Nanobody designs against a Cro family regulator

A glycine in the middle of a helix is the most distinctive residue of the site described here, since it leaves a gap in a surface of alanines and larger, mostly nonpolar side chains. It belongs to the target, a Cro family DNA-binding transcriptional regulator from Pseudomonadota.

Target sequence: MNLTKQQATAIFGSGAALARALGITRGAVSQWPDKLDQQRTAMVIGAAVQSGRALPPGFIVPVDESDTPAAA

Starting nanobody: QVQLVESGGGSVQAGGSLRLSCAASGKLSDLLVFGWFRQAPGKEREGVAALIISTGTAYYADSVKGRFTVSLDNAKNTVYLQMNSLKPEDTALYYCAAYSASSNSYSIRSIFDYWGQGTQVTVSA

Computed backbone of the complex, before any changes:
Amino acid sequence: MNLTKQQATAIFGSGAALARALGITRGAVSQWPDKLDQQRTAMVIGAAVQSGRALPPGFIVPVDESDTPAAA
Amino acid sequence: QVQLVESGGGSVQAGGSLRLSCAASGKLSDLLVFGWFRQAPGKEREGVAALIISTGTAYYADSVKGRFTVSLDNAKNTVYLQMNSLKPEDTALYYCAAYSASSNSYSIRSIFDYWGQGTQVTVSA
Repeated sequence: MNLTKQQATAIFGSGAALARALGITRGAVSQWPDKLDQQRTAMVIGAAVQSGRALPPGFIVPVDESDTPAAA
Repeated sequence: QVQLVESGGGSVQAGGSLRLSCAASGKLSDLLVFGWFRQAPGKEREGVAALIISTGTAYYADSVKGRFTVSLDNAKNTVYLQMNSLKPEDTALYYCAAYSASSNSYSIRSIFDYWGQGTQVTVSA
């Protein structure tokens, strides 16, 4: 599943922090489409692993019936 | 529809090396990222390394940068984590994980859709 720019931004807390984690400018992030392609999605996920961040709520884009995720 | 099986864990002395393997099987064509994670007792699971399948670009947590190397053997569909200069703080259960562009991920706690069972690494002082 491809991420949205909003989801990618939420991982890092801001577009500026996302840009820093990826090594690109805030302007470059600003120009990203609302839905990211596979390459950008993979890059964001790789940077998230590198930063050691727990991934925040809102990453779920299920097309199935509504489920409540368990807290853990 | 992807199965991940880790192996290669064990006990070593500080300064030693281990190589973890993660054999992937099933529908692999949609995978975008392999990840390695670890969880030490009493701690939250943390990211260790990630490999972007299409480009071979690798990402590493600062705590392991320069000591660990992630790689992929496409012929064997196996991801490796080479761990050198091991320290006691590297002691943890190590998990292999995979992210698929086509899966309907539900978990808020993890983007990664597929997880192995984990392999234990213990580093003695």

Numbering runs sequentially along each chain, without an antibody scheme, making that glycine the target's Gly46. All replacements were in the binder's CDR loops, and the starting nanobody served as the first lead. Every structure and outcome was computed, so experiments might show something different.

Trial 1. The replacements were serine 105 to threonine, isoleucine 108 to threonine and arginine 109 to asparagine, all in CDR3. The old residues had no assignable contacts, because the starting nanobody could not be placed reliably on the target. Together, the changes tended to leave predicted binding alone, and the current lead stayed. The variant had no reliable placement either, so contacts offered no explanation.

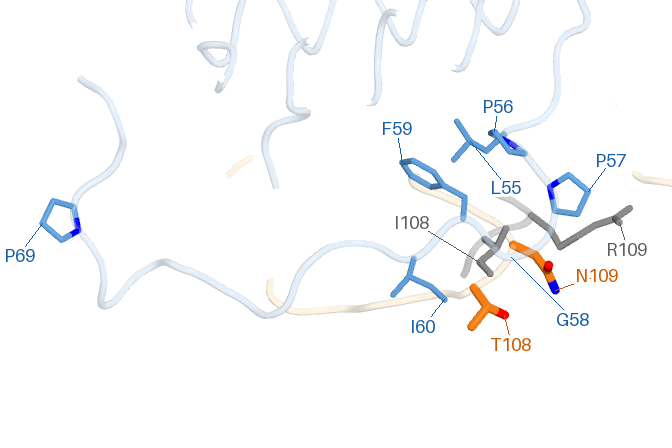
Isoleucine 108 to threonine and arginine 109 to asparagine near target Leu55 to Ile60, with old side chains gray, new ones orange and target residues blue. Here and below, any dashes link polar atoms that lie close in one sampled model; only those that persist from model to model count as bonds in the text.

Trial 2. Valine 33 to phenylalanine in CDR1 came with serine 100 to asparagine and serine 110 to asparagine in CDR3, again at positions without known contacts. The modelled interface was plausibly less stable, and the variant was dropped. With neither design settling on the target, the cause remained unclear.

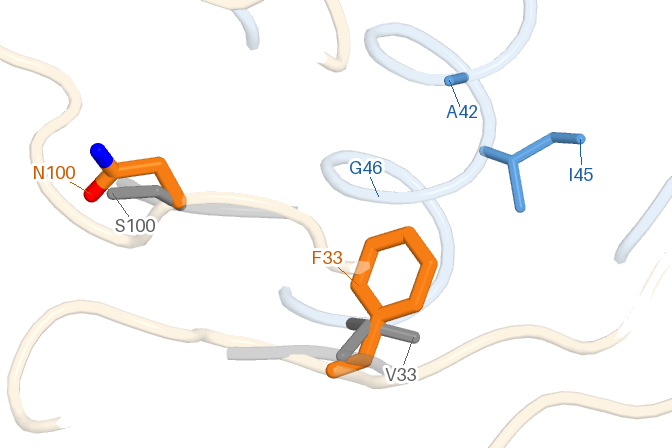
Valine 33 to phenylalanine and serine 100 to asparagine, superposed near target Ala42, Ile45 and Gly46.

Trial 3. Tyrosine 59 to phenylalanine in CDR2 was combined with arginine 109 to threonine and serine 110 to asparagine, none of which had defined partners beforehand. Once these were made, the predicted interaction was strengthened, and this became the current lead. The binder now had a defined position, with its Phe59 against target Met43, Gly46, Ala47 and Gln50, while Thr109 and Asn110 made no lasting contact. A ring without a hydroxyl may suit the shallow, nonpolar hollow over Gly46, though its contribution was not isolated.

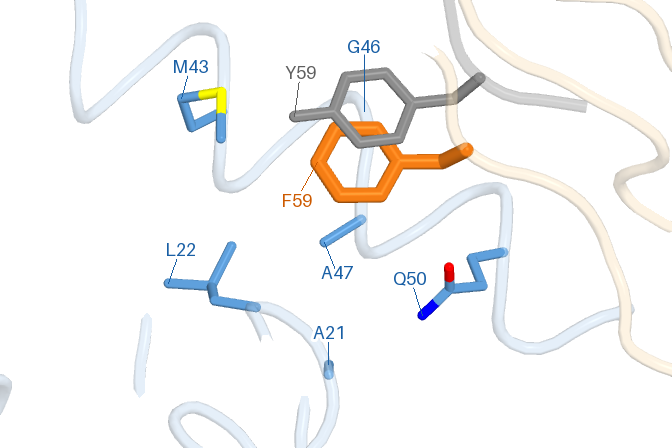
Tyrosine 59 to phenylalanine beside target Met43, Gly46, Ala47 and Gln50.

Trial 4. The replacements were leucine 32 to isoleucine in CDR1, and tyrosine 99 to leucine and serine 100 to isoleucine in CDR3. Leu32 had rested on target Gln38 and Ala42, Tyr99 had touched target Ile45 and hydrogen-bonded to the Met1 backbone, and Ser100 had no regular partner. Placed in the current lead, the set shifted predicted binding unfavorably and was discarded. The variant could not be positioned reliably. Altered branching at 32, the missing hydrogen bond or extra bulk at 100 could each have contributed.

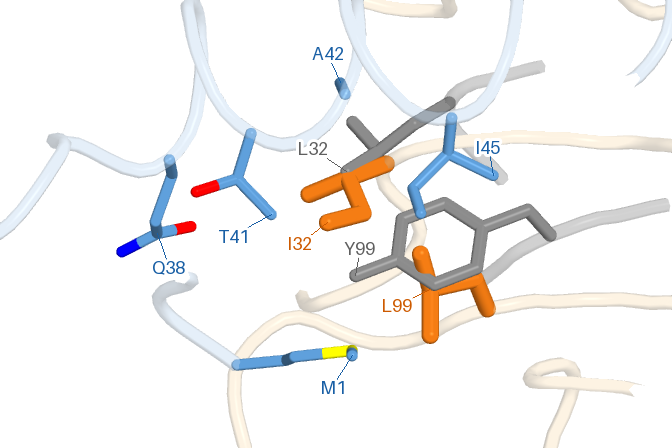
Tyrosine 99 to leucine and leucine 32 to isoleucine near target Met1, Gln38, Ala42 and Ile45.

Trial 5. Phenylalanine 59 to tyrosine and threonine 109 to arginine restored two starting residues, alongside tyrosine 99 to arginine. Phe59 had covered the target's Gly46 hollow, Tyr99 had met target Met1 and Ile45, and Thr109 had been free. The model rated this a likely poorer binder than the current lead, which stayed. No dependable arrangement emerged, perhaps because a hydroxyl and a charge had been brought to largely nonpolar surfaces.

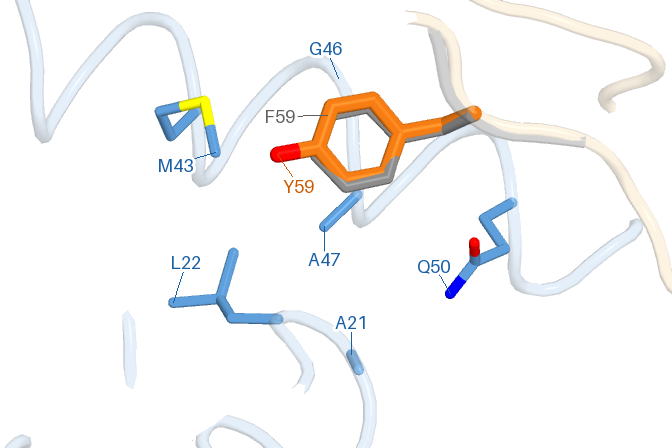
Phenylalanine 59 to tyrosine, superposed near target Met43, Gly46, Ala47 and Gln50.

Trial 6. This trial made leucine 32 to lysine, valine 33 to serine and tyrosine 99 to leucine. Both CDR1 residues had touched target Ala42, Leu32 also reached Gln38, and Tyr99 had engaged Met1 and Ile45. The combination tended to worsen predicted binding greatly and was not kept. The binder's position became uncertain. Charged and polar side chains probably made poor cover for the target's Ala42 methyl group.

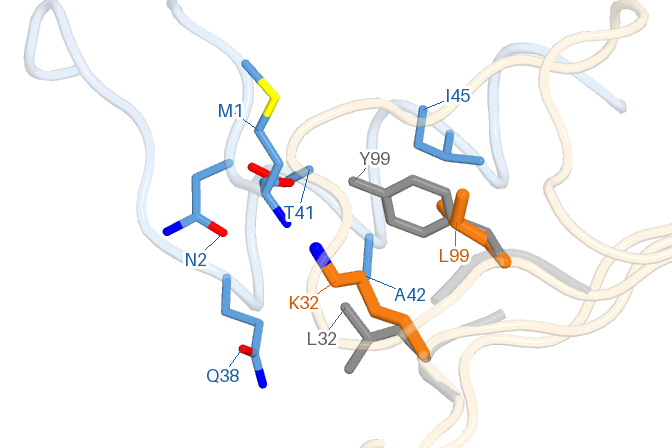
Tyrosine 99 to leucine and leucine 32 to lysine, superposed near target Met1, Gln38, Ala42 and Ile45.

Trial 7. CDR3 received tyrosine 99 to valine, alanine 101 to lysine and isoleucine 111 to leucine. Tyr99 had contacted target Met1 and Ile45, Ala101 had shared a backbone hydrogen bond with Met1, and Ile111 had lain against target Ile45 and Leu55. The computed interface was plausibly more stable, and the variant became the current lead. Val99 touched Met1 and Ile45 without the tyrosine's hydrogen bond, while Leu111 added target Met1 and Ile60 to its partners. Lys101 kept the Met1 bond and gained one from its backbone to target Gln38, and the backbone of binder Tyr60 bonded to target Gln50. Compact aliphatic residues may have let the loop seat more closely, and the tyrosine's bond was evidently dispensable here.

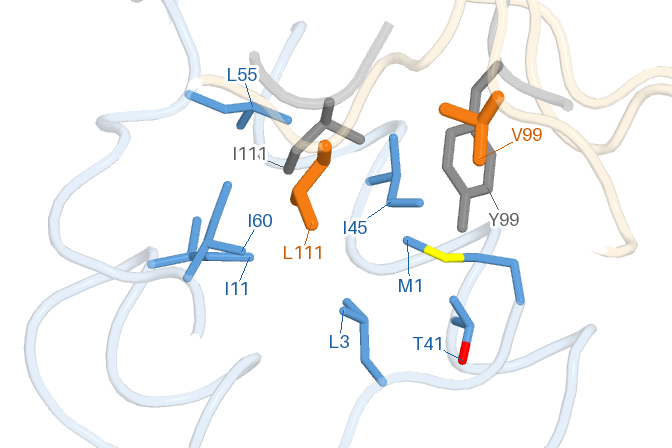
Isoleucine 111 to leucine and tyrosine 99 to valine with target Met1, Ile45, Leu55 and Ile60.

Trial 8. The replacements were valine 33 to phenylalanine, phenylalanine 59 to arginine and lysine 101 to glutamine. Val33 had sat on target Ala42 and Ile45, Phe59 over Gly46, and Lys101 had bonded through its backbone to Met1 and Gln38. With these made, the predicted interaction was severely undermined, so the current lead stayed. No clear docking remained. A ring may have crowded the valine's space, and arginine would have put a charge in the nonpolar hollow.

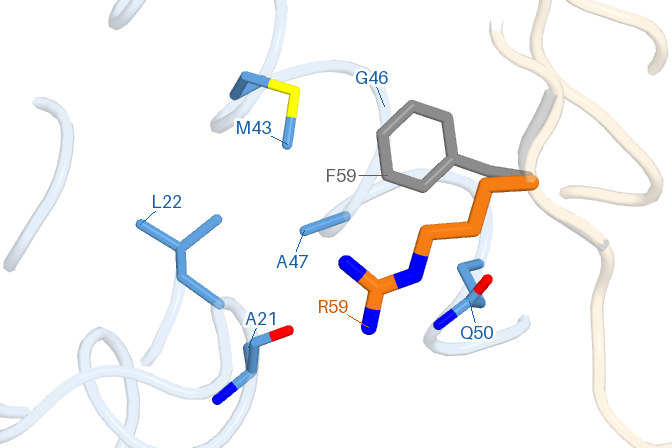
Phenylalanine 59 to arginine, superposed near target Met43, Gly46, Ala47 and Gln50.

Trial 9. Phenylalanine 59 to histidine came with serine 103 to tryptophan and serine 107 to tyrosine in CDR3. Phe59 had spanned the target's hollow, while Ser103 only grazed target Met1 and Ser107 target Ile60. In the current lead, the set shifted modelled binding unfavorably and was dropped. His59 kept Gly46 and Gln50, hydrogen-bonding to the latter, but lost Met43 and Ala47, and the bond from binder Tyr60 to Gln50 disappeared. Trp103 lay against Met1, and Tyr107 still only brushed Ile60. The new contacts apparently did not repay the lost nonpolar cover.

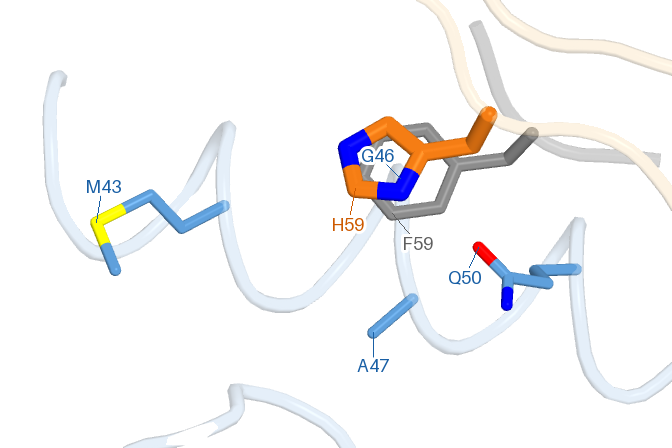
Phenylalanine 59 to histidine beside target Met43, Gly46, Ala47 and Gln50.

Trial 10. The replacements were leucine 32 to aspartate, serine 100 to asparagine and leucine 111 to glycine. Leu32 had touched target Met1, Gln38 and Ala42, Ser100 had skimmed Met1, and Leu111 had met Met1, Ile45, Leu55 and Ile60. The prediction was a likely far poorer binder than the current lead, which was retained. The variant found no settled position, plausibly because two nonpolar anchors were removed at once.

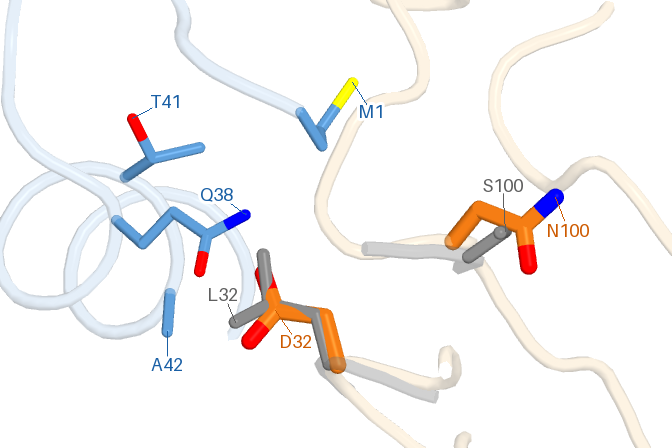
Leucine 32 to aspartate and serine 100 to asparagine, superposed near target Met1, Gln38 and Ala42.

Trial 11. Leucine 31 to isoleucine in CDR1 joined serine 105 to asparagine and isoleucine 108 to leucine in CDR3. Only Ile108 had a steady partner, target Pro57. The changes tended to improve predicted binding, and the variant became the current lead. The binder shifted, bringing Leu108 onto target Gln7 and Ile11, while Asn105 grazed Met1 and Ile31 stayed free. In the binder's framework, Phe37 gained target Ala54 and Leu55, and Glu44 gained Pro57, although binder Leu111 lost Leu55. The benefit may have come from this overall reseating more than from any one side chain.

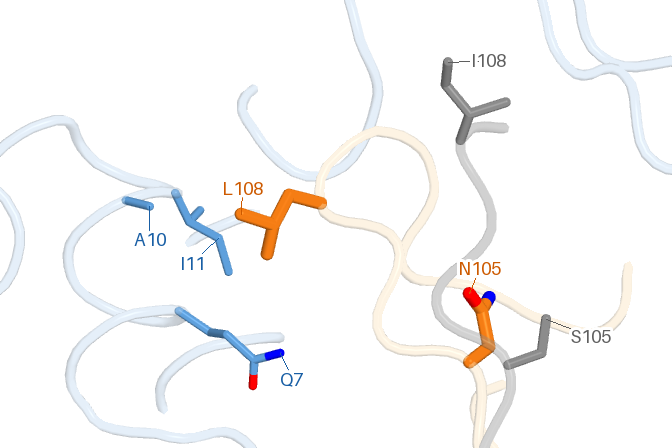
Isoleucine 108 to leucine and serine 105 to asparagine, superposed near target Gln7, Ala10 and Ile11.

Trial 12. Alanine 50 to lysine and phenylalanine 59 to lysine in CDR2 came with asparagine 110 to histidine. The old residues had touched target Val49, the Gly46 hollow and Leu55, respectively. The modelled interface was plausibly much less stable, and the variant was discarded. Its placement was unresolved. Two long, charged side chains would probably be costly to bury against this nonpolar helix face.

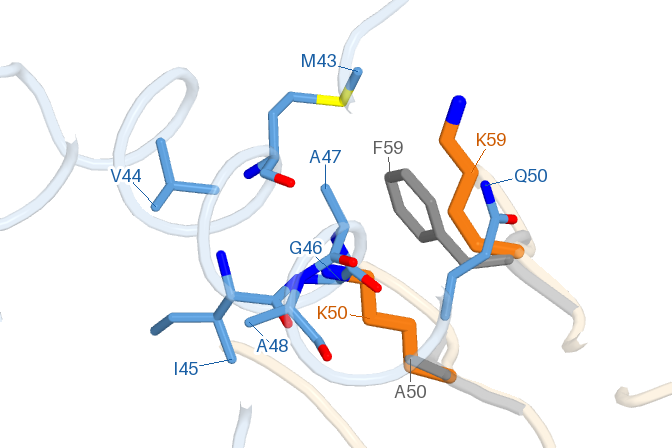
Phenylalanine 59 to lysine and alanine 50 to lysine, superposed near target Met43 to Gln50.

Trial 13. The replacements were leucine 32 to isoleucine, phenylalanine 59 to tyrosine and valine 99 to methionine. Leu32 had contacted target Gln38 and Ala42, Phe59 the hollow, and Val99 target Ile45. Once they were made, the predicted interaction was badly undermined, and the current lead stayed. The model could no longer place the binder with confidence. These conservative changes suggested sensitivity to shape as well as polarity, without singling out one position.

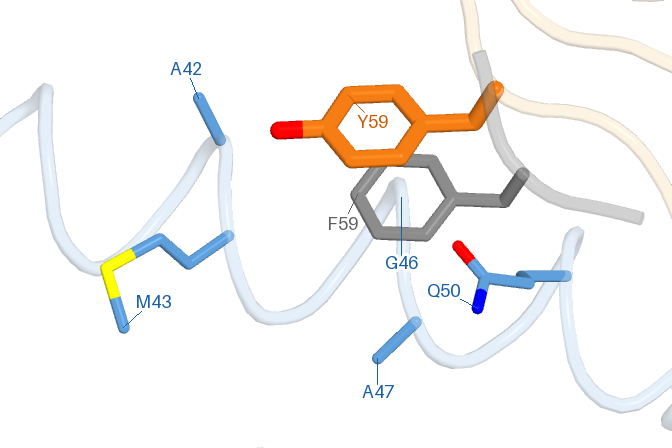
Phenylalanine 59 to tyrosine near target Ala42, Met43, Gly46, Ala47 and Gln50.

Trial 14. Valine 33 to lysine was combined with lysine 101 to asparagine and tyrosine 106 to isoleucine. Val33 had touched target Ala42 and Ile45, Lys101 had bonded to Met1 and Gln38 and leaned on the latter, and Tyr106 in CDR3 had covered target Met1, Asn2 and Leu3. The set shifted predicted binding very unfavorably and was dropped. No reliable complex resulted. A charge beside Ile45 and the loss of a broad ring over the target's N-terminus were both plausible causes.

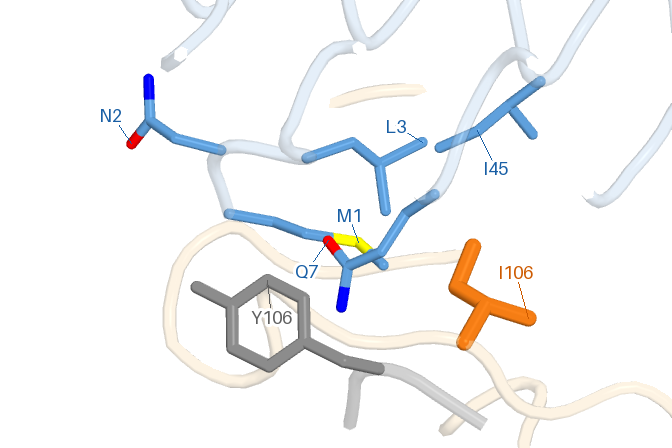
Tyrosine 106 to isoleucine, superposed near target Met1, Asn2 and Leu3.

Trial 15. The replacements were phenylalanine 59 to tyrosine, lysine 101 to alanine and asparagine 110 to serine. Phe59 had occupied the hollow, Lys101 had engaged target Met1 and Gln38, and Asn110 had touched target Leu55. By computation this was likely a much poorer binder than the current lead, which stayed. The binder moved, and Tyr59 kept Gly46, Ala47 and Gln50 but lost Met43. Ala101 retained both backbone bonds without resting on Gln38, and Ser110 lost contact. Binder Glu44, Ile52 and Tyr95 parted from target Pro57, Met43 and Val61, respectively. Hydrogen bonds alone apparently could not compensate for the thinner packing.

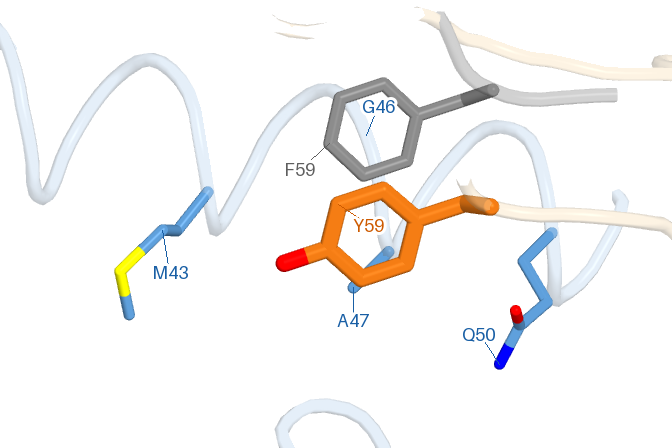
Phenylalanine 59 to tyrosine beside target Met43, Gly46, Ala47 and Gln50.

Trial 16. This trial made leucine 32 to glutamate, phenylalanine 59 to serine and leucine 111 to asparagine. Leu32 had met target Gln38 and Ala42, Phe59 the hollow, and Leu111 target Ile11 and Ala54, sharing a backbone hydrogen bond with Ala54. The changes tended to worsen predicted binding sharply and were not kept. The binder had no dependable position, probably because three nonpolar contact residues had turned polar.

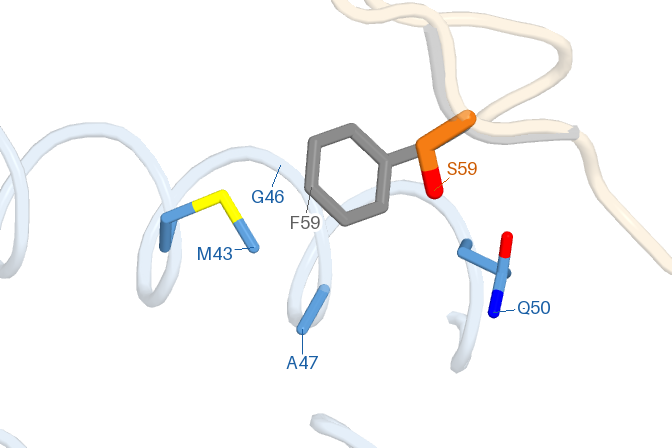
Phenylalanine 59 to serine, superposed near target Met43, Gly46, Ala47 and Gln50.

The best design was that of trial 11, which also carried the replacements from trials 3 and 7. It was predicted to bind far better than the starting nanobody, with moderate confidence in the interface.

Final sequence: QVQLVESGGGSVQAGGSLRLSCAASGKLSDILVFGWFRQAPGKEREGVAALIISTGTAFYADSVKGRFTVSLDNAKNTVYLQMNSLKPEDTALYYCAAVSKSSNNYSLTNLFDYWGQGTQVTVSA

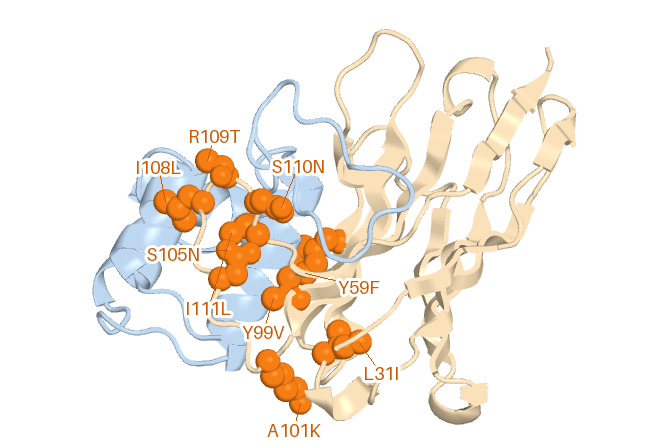
The final complex, with the target pale blue, the binder pale orange and side chains differing from the start as orange spheres.

The predictions favored close, nonpolar cover of the target helix from Ala42 to Gln50, with binder Phe59 over Gly46 and aliphatic Leu32, Val33, Ala50, Ile52 and Val99 along the same face. In CDR3 they favored Tyr106 across the target's N-terminus, Leu108 and Leu111 against target Ile11, and Lys101 resting on target Gln38 with its backbone hydrogen-bonded. The binder's nonpolar Phe37, Phe112 and Trp115 covered target Val49, Ala54 and Leu55, but were never varied.

Since replacements always came in threes, individual preferences remained inferences. The predictions argued against charged or polar residues at binder positions 32, 33, 50, 59 and 111, and against larger side chains at 33 and 99. Every variant that gave up the binder's Phe59, even for tyrosine, was predicted to bind less well.